The target is an NTF2 fold immunity protein from Acanthopleuribacteraceae.

Here is its sequence: MIDVKEAVRIASDHFTAFFEGKRVGEQLLEEVELSEDKKLWQITIGYDWQPGSGTASLGPGQRMFKVLHVDVETGAVLAMRKTTF

And here is the starting minibinder: QAALPAGVRARIERPERFFEGGRRVYRYRISARFRRGRRWISLSLTLPSSNQEELAEAVHRLLVRLAQ

The predicted pose of the binder on its target:
Amino acid sequence: MIDVKEAVRIASDHFTAFFEGKRVGEQLLEEVELSEDKKLWQITIGYDWQPGSGTASLGPGQRMFKVLHVDVETGAVLAMRKTTF
Amino acid sequence: QAALPAGVRARIERPERFFEGGRRVYRYRISARFRRGRRWISLSLTLPSSNQEELAEAVHRLLVRLAQ
């Protein structure tokens, strides 16, 4: 079984790999939840997303969120979904 | 180590600015809660750092305390 620290690390690594080479900023841990059946860590990561190409505007862009479902037993990332926070 | 309650949730809130010792300090507030019967059991803490490992450790500590 994995604890919350390992779940956060797994989720963050997955997020980072998915967005490798993309312009995301201000990646922050926002929320952690243990599911009702205790089978999933649900890890919410917030980030700034700037639409458009290389002439990024000044300012933070649009704040967006992903929730990652990490299996408590195996540490597998079972889903990464857009969420509103 | 105590088993964590089902549905326990910890939220990391945006940093609050403080003025301490003549300097500006940023602190994060972490609030955790879970439902026991018809009541919510909750705790919170603050910490001065924002790196992911420190936030995850603080979440861990808060959840362990909450489960006791």

Every structure I describe is a computed model, and every binding outcome a prediction rather than a measurement.

We begin with L4V, in a binder loop, where leucine rests against target W41 and hydrogen-bonds through its backbone to target K38. With this substitution, the predicted grip on the target stays about as it was. Valine still reaches W41, though the K38 bond goes, so a smaller hydrophobic residue seems adequate. The starting sequence remains the template, by which I mean the best design so far, on which the next is built.

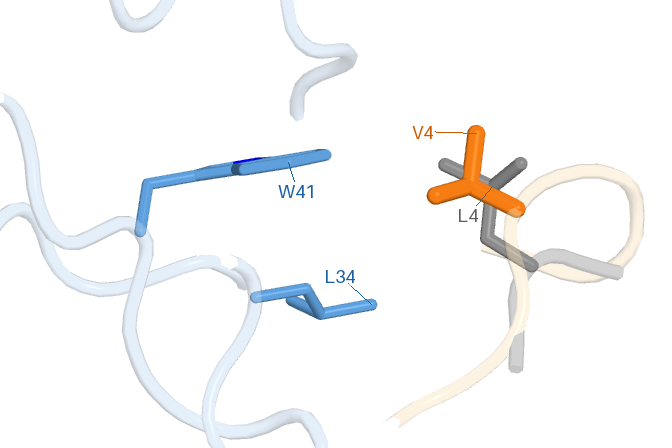
L4V with target L34 and W41, showing the old side chain in gray, the new one in orange and target residues in blue. Here and below, any dashes link polar atoms that lie close in one sampled model; a bond that most other predictions lack is treated as absent in the text.

R11M takes us to the binder's first strand, where arginine forms a salt bridge with target E31 and leans on target F85. If I had to sum up the prediction, it would be: far worse. Methionine touches E31 but cannot pair with its charge, and the F85 contact disappears. This acidic stretch of the target probably prefers a positive partner.

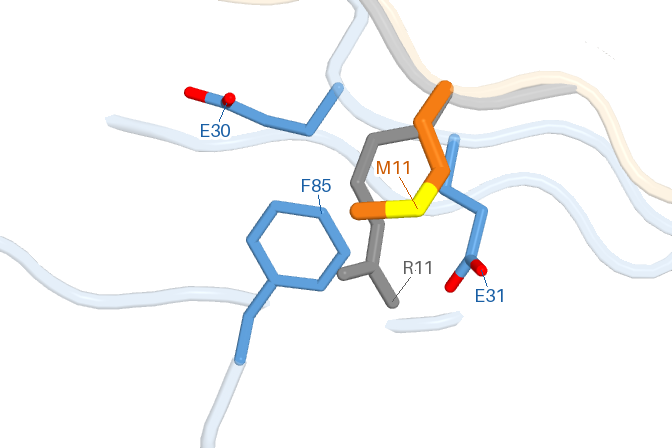
R11M with target E30, E31 and F85.

Next door is I12N. The isoleucine lies against target L29 and E30, and its backbone pairs with that of E30. Set against the template, this design is computed to bind far more weakly. Asparagine keeps the backbone pairing and even adds a hydrogen bond to E30, but it loses L29. I infer that the polar bond is poor compensation for the hydrophobic contact.

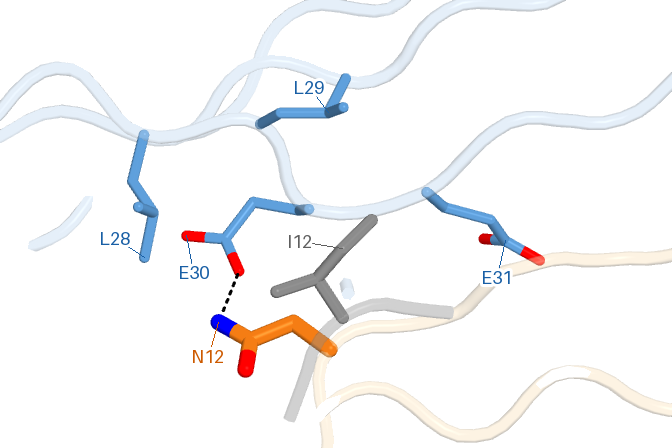
I12N among target L28, L29, E30 and E31.

S50A changes a binder loop serine that has no lasting contact with the target. The mutant is predicted to bind more avidly than the template. Alanine has no lasting contact either, although binder E57 now settles against target K5. The effect may come through the loop leading into the binder's helix, but the contacts don't establish a cause. We carry S50A forward in the new template.

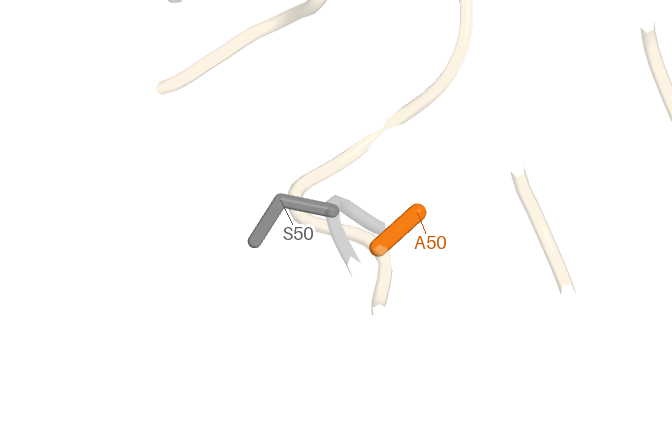
S50A, with no target residue near enough to draw.

Now G7N, at the start of the binder's first strand, where glycine makes backbone hydrogen bonds with target L34 and S35. The modelled complex is likely looser than with the template. Asparagine touches target E36, but those backbone bonds are gone. Glycine can adopt backbone shapes that are costly for most residues, and the pairing here may depend on that freedom.

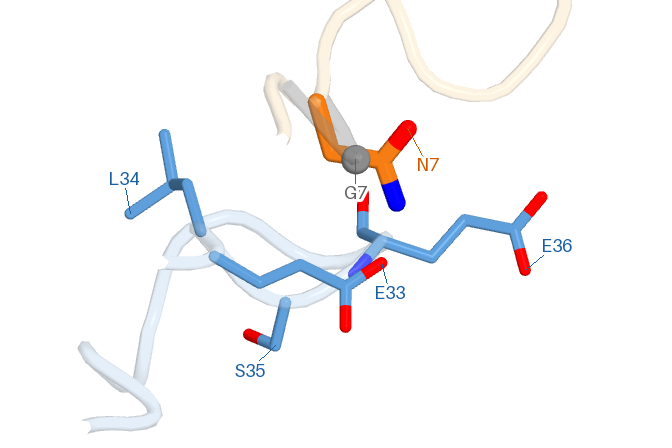
G7N beside target E33, L34, S35 and E36.

A6K replaces a binder loop alanine that nestles against target E36 and K38. Taken alone, this variant is expected to bind far less tightly than the template. Lysine only grazes those residues, and neighbouring binder G7 loses its backbone bonds to target L34 and S35. Perhaps the long side chain doesn't fit, or its charge is unwelcome beside K38.

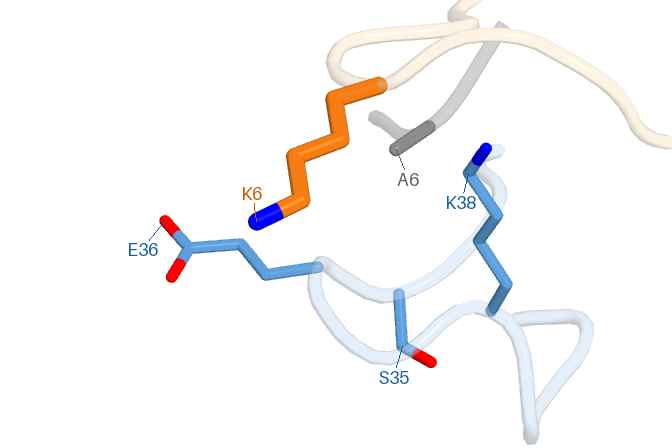
A6K with target S35, E36 and K38.

In the middle of the first strand, the binder is altered by A10F, at an alanine whose backbone pairs with target V32. Its predicted grip is thereby greatly loosened. Phenylalanine keeps that pairing but gains no packing, while backbone bonds from binder G7 to target S35 and from binder V8 to target L34 break. The ring probably pries the strands apart.

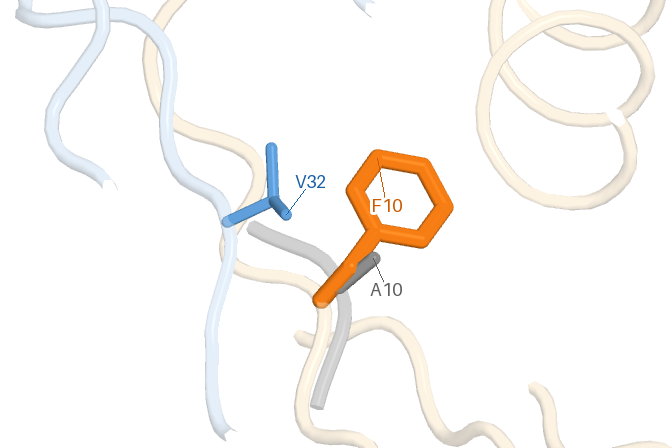
A10F next to target V32.

A10M puts a flexible side chain on that same alanine opposite target V32. My summary of the prediction takes two words: much worse. Methionine does press against V32, yet the same backbone bonds to target L34 and S35 are lost. With a rigid ring and a flexible chain both faring badly, the likely problem is size.

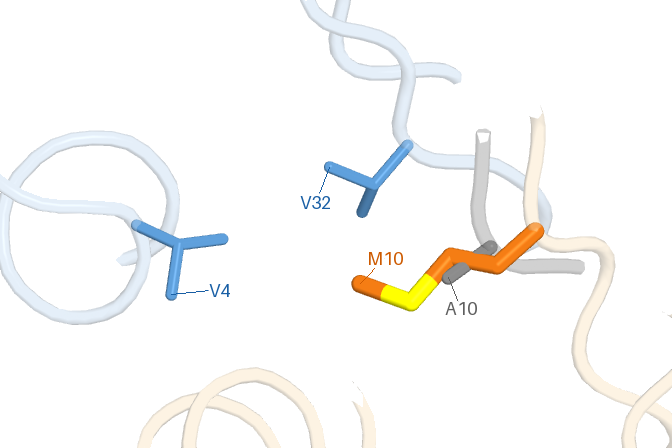
A10M with target V4 and V32.

I12A returns to the binder isoleucine that meets target L29 and E30. Compared with the template, predicted binding is far worse. The model finds no reliable placement for this binder, so I can't describe new contacts. Still, the result agrees with I12N in suggesting that this position needs a substantial hydrophobic side chain.

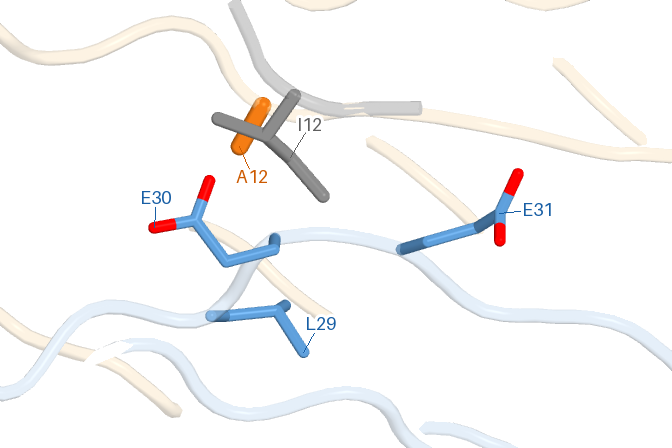
I12A with target L29, E30 and E31.

Let's move to the binder's helix for L63Y, where leucine sits against target V4 and W41. By prediction, this mutant should bind less avidly than the template. Tyrosine retains W41 and hydrogen-bonds to the backbone of target V32, but gives up V4, and binder G7 loses its bond to target S35. The larger ring may crowd the nearby strand pairing.

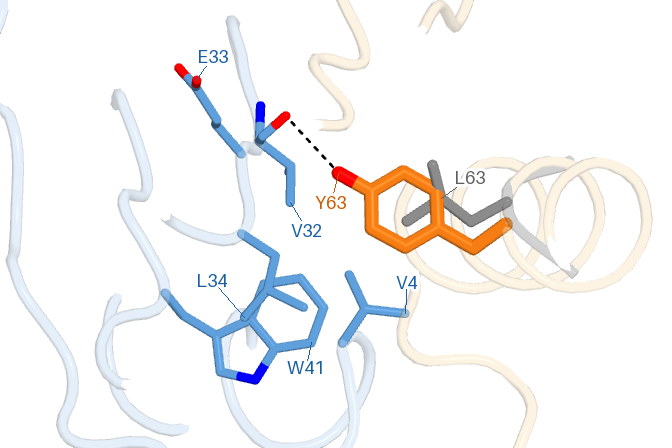
L63Y among target V4, V32, E33, L34 and W41.

Back on the binder's first strand, R9Y replaces an arginine lying across target E31 and E33. The complex is predicted to be far looser than with the template. Tyrosine touches both glutamates and hydrogen-bonds to E31, but the binder shifts position, and its A6 leaves target E36 and K38. A positive side chain between these acids may help hold the strand in place.

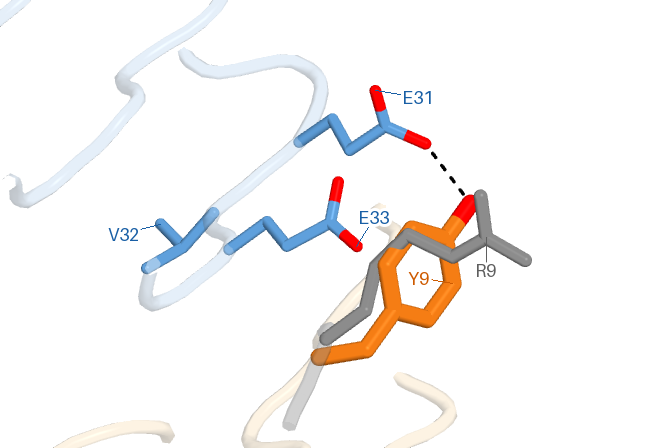
R9Y with target E31, V32 and E33.

L63M revisits the leucine in the binder's helix that contacts target V4 and W41. Taken alone, this variant may well bind as tightly as the template, according to the prediction. Methionine trades those partners for target V32. A flexible hydrophobic chain apparently fits where tyrosine fits less well, but with no gain the template keeps its leucine.

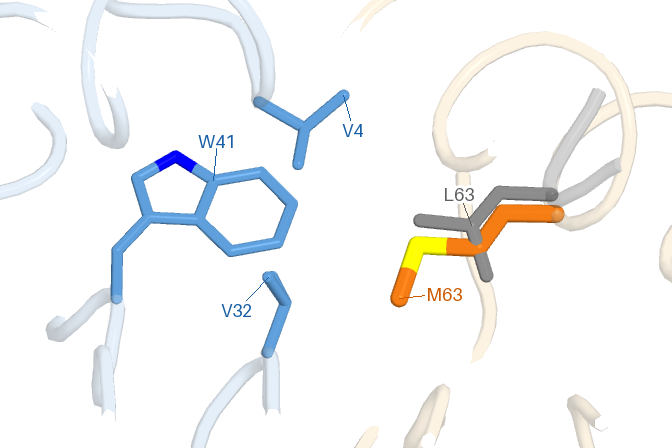
L63M with target V4, V32 and W41.

One helical turn away, the binder is altered by V59M, at a valine touching target V32. Its computed grip is thereby loosened. Methionine keeps V32 and extends to target L29, while binder I12 loses L29 and binder A56 loses target K5. It looks as though the longer chain gains its contact by displacing a valuable neighbour.

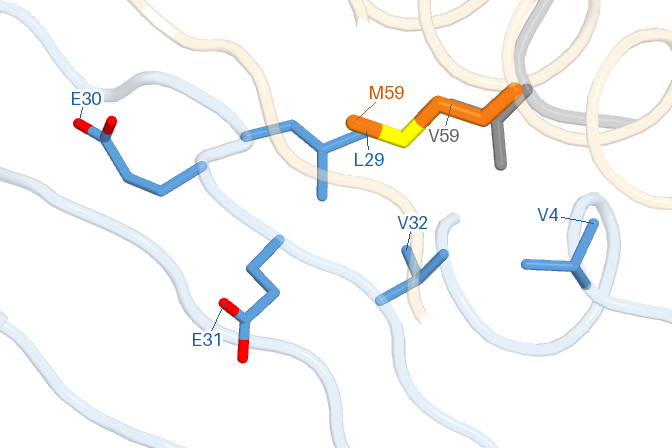
V59M among target V4, L29, E30, E31 and V32.

V8L changes the valine in the binder's first strand whose backbone pairs with target L34. In brief, the predicted verdict is far worse. Leucine preserves that pairing and reaches target W41, but binder A6 comes away from target E36 and K38, and binder G7 loses its bond to L34. Extra length may lift this segment, and leucine also favors strands less than valine does.

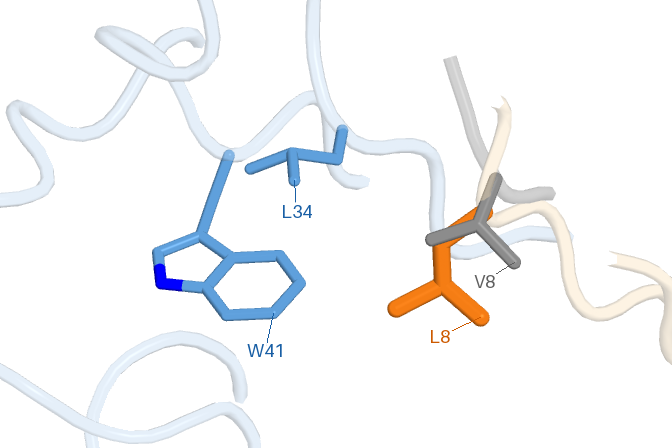
Binder V8L with target L34 and W41.

H60Y concerns a histidine on the binder's helix that rests on target V4 and K5. Against the template, computed binding comes out roughly equivalent. Tyrosine keeps only V4. Binder R9 gains a salt bridge with target E33, and binder Q52 reaches target Q27 and L28, while some backbone bonds along the paired strands disappear. Gains and losses may cancel, and the template stands.

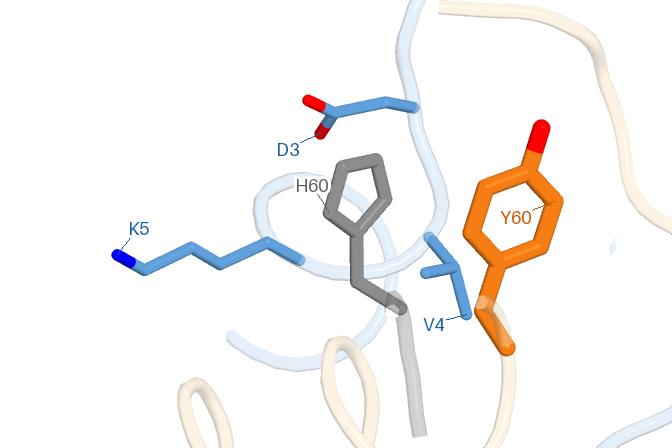
H60Y with target D3, V4 and K5.

P48D lies in the binder's fourth strand, where proline makes no persistent contact with the target. This mutant is expected to bind more avidly than the template. Aspartate also stays off the target. Elsewhere, binder R9 gains a salt bridge with target E33, and binder Q52 lets go of target V8 and S12. Removing a proline may regularize the binder's sheet, but the contacts alone don't explain the gain. P48D joins S50A in the template.

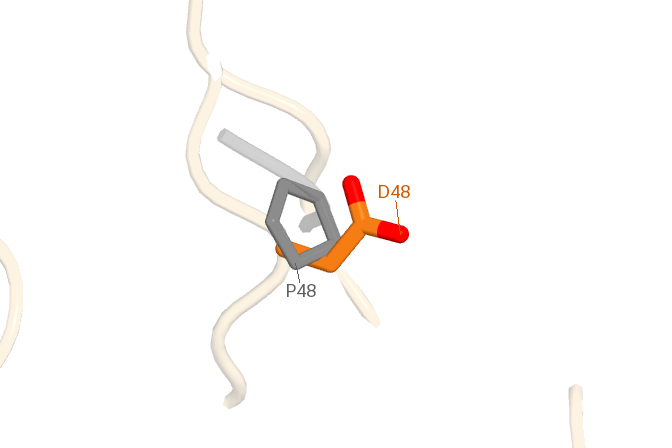
P48D, with no target residue close enough to be shown.

V8A shortens the binder valine whose backbone pairs with target L34. The modelled complex is likely looser than with the template. Alanine maintains the pairing, but binder L63 loses touch with target W41. Since leucine also does poorly here, valine probably offers a suitable size and strand preference to support the surrounding packing.

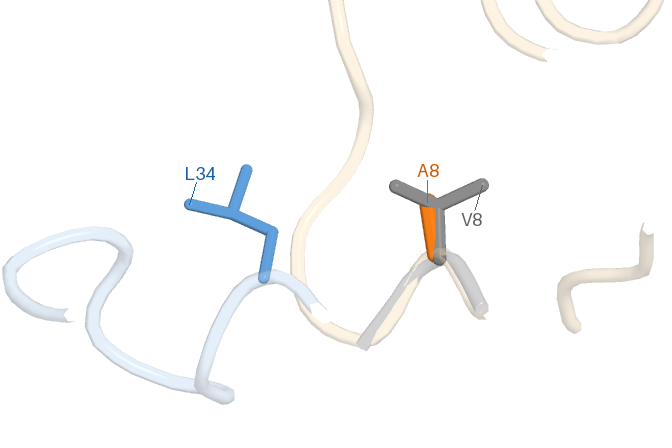
Binder V8A beside target L34.

The best design overall therefore carries S50A+P48D. It is predicted to bind far better than the starting design, and its interface is modelled with confidence.

Here is its sequence: QAALPAGVRARIERPERFFEGGRRVYRYRISARFRRGRRWISLSLTLDSANQEELAEAVHRLLVRLAQ

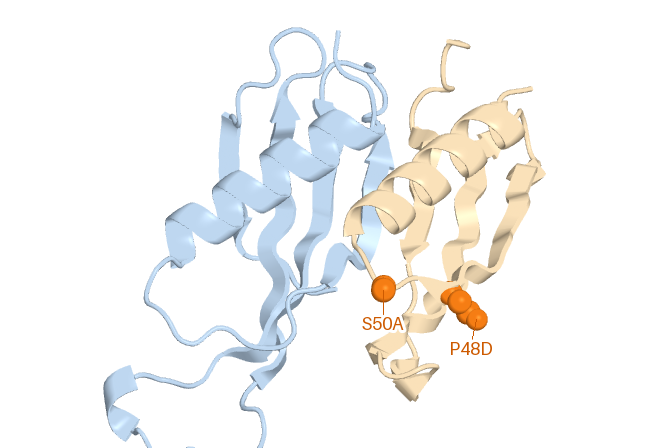
The whole final complex, with the target in pale blue, the binder in pale orange and the side chains changed by S50A+P48D as orange spheres.

So what does this target want? The predictions favor a binder strand whose backbone pairs with the target from E30 to S35, with closely fitted side chains. On the binder, that means small A6 and G7, valine at 8, alanine at 10, and a substantial hydrophobic residue at 12 to cover target L29. They also favor positive residues at binder positions 9 and 11, facing the acidic patch of target E31 and E33.

Beside that strand, binder L4 and L63 cover target W41, while the binder's helix meets target V4, K5 and V8, with binder E57 answering the charge of K5. There is some latitude here, since valine at binder position 4, tyrosine at 60 and methionine at 63 are each tolerated. Away from direct contact, the predictions prefer aspartate to proline at binder position 48 and alanine to serine at 50, possibly through effects on the binder's own fold.

What they disfavor in the binder is added bulk at 6, 7, 8, 10 or 59, tyrosine at 63, trimming 8 or 12, a polar residue at 12, and giving up the arginine at 9 or 11. In these models, a new side-chain contact seldom repays disturbing the paired strands.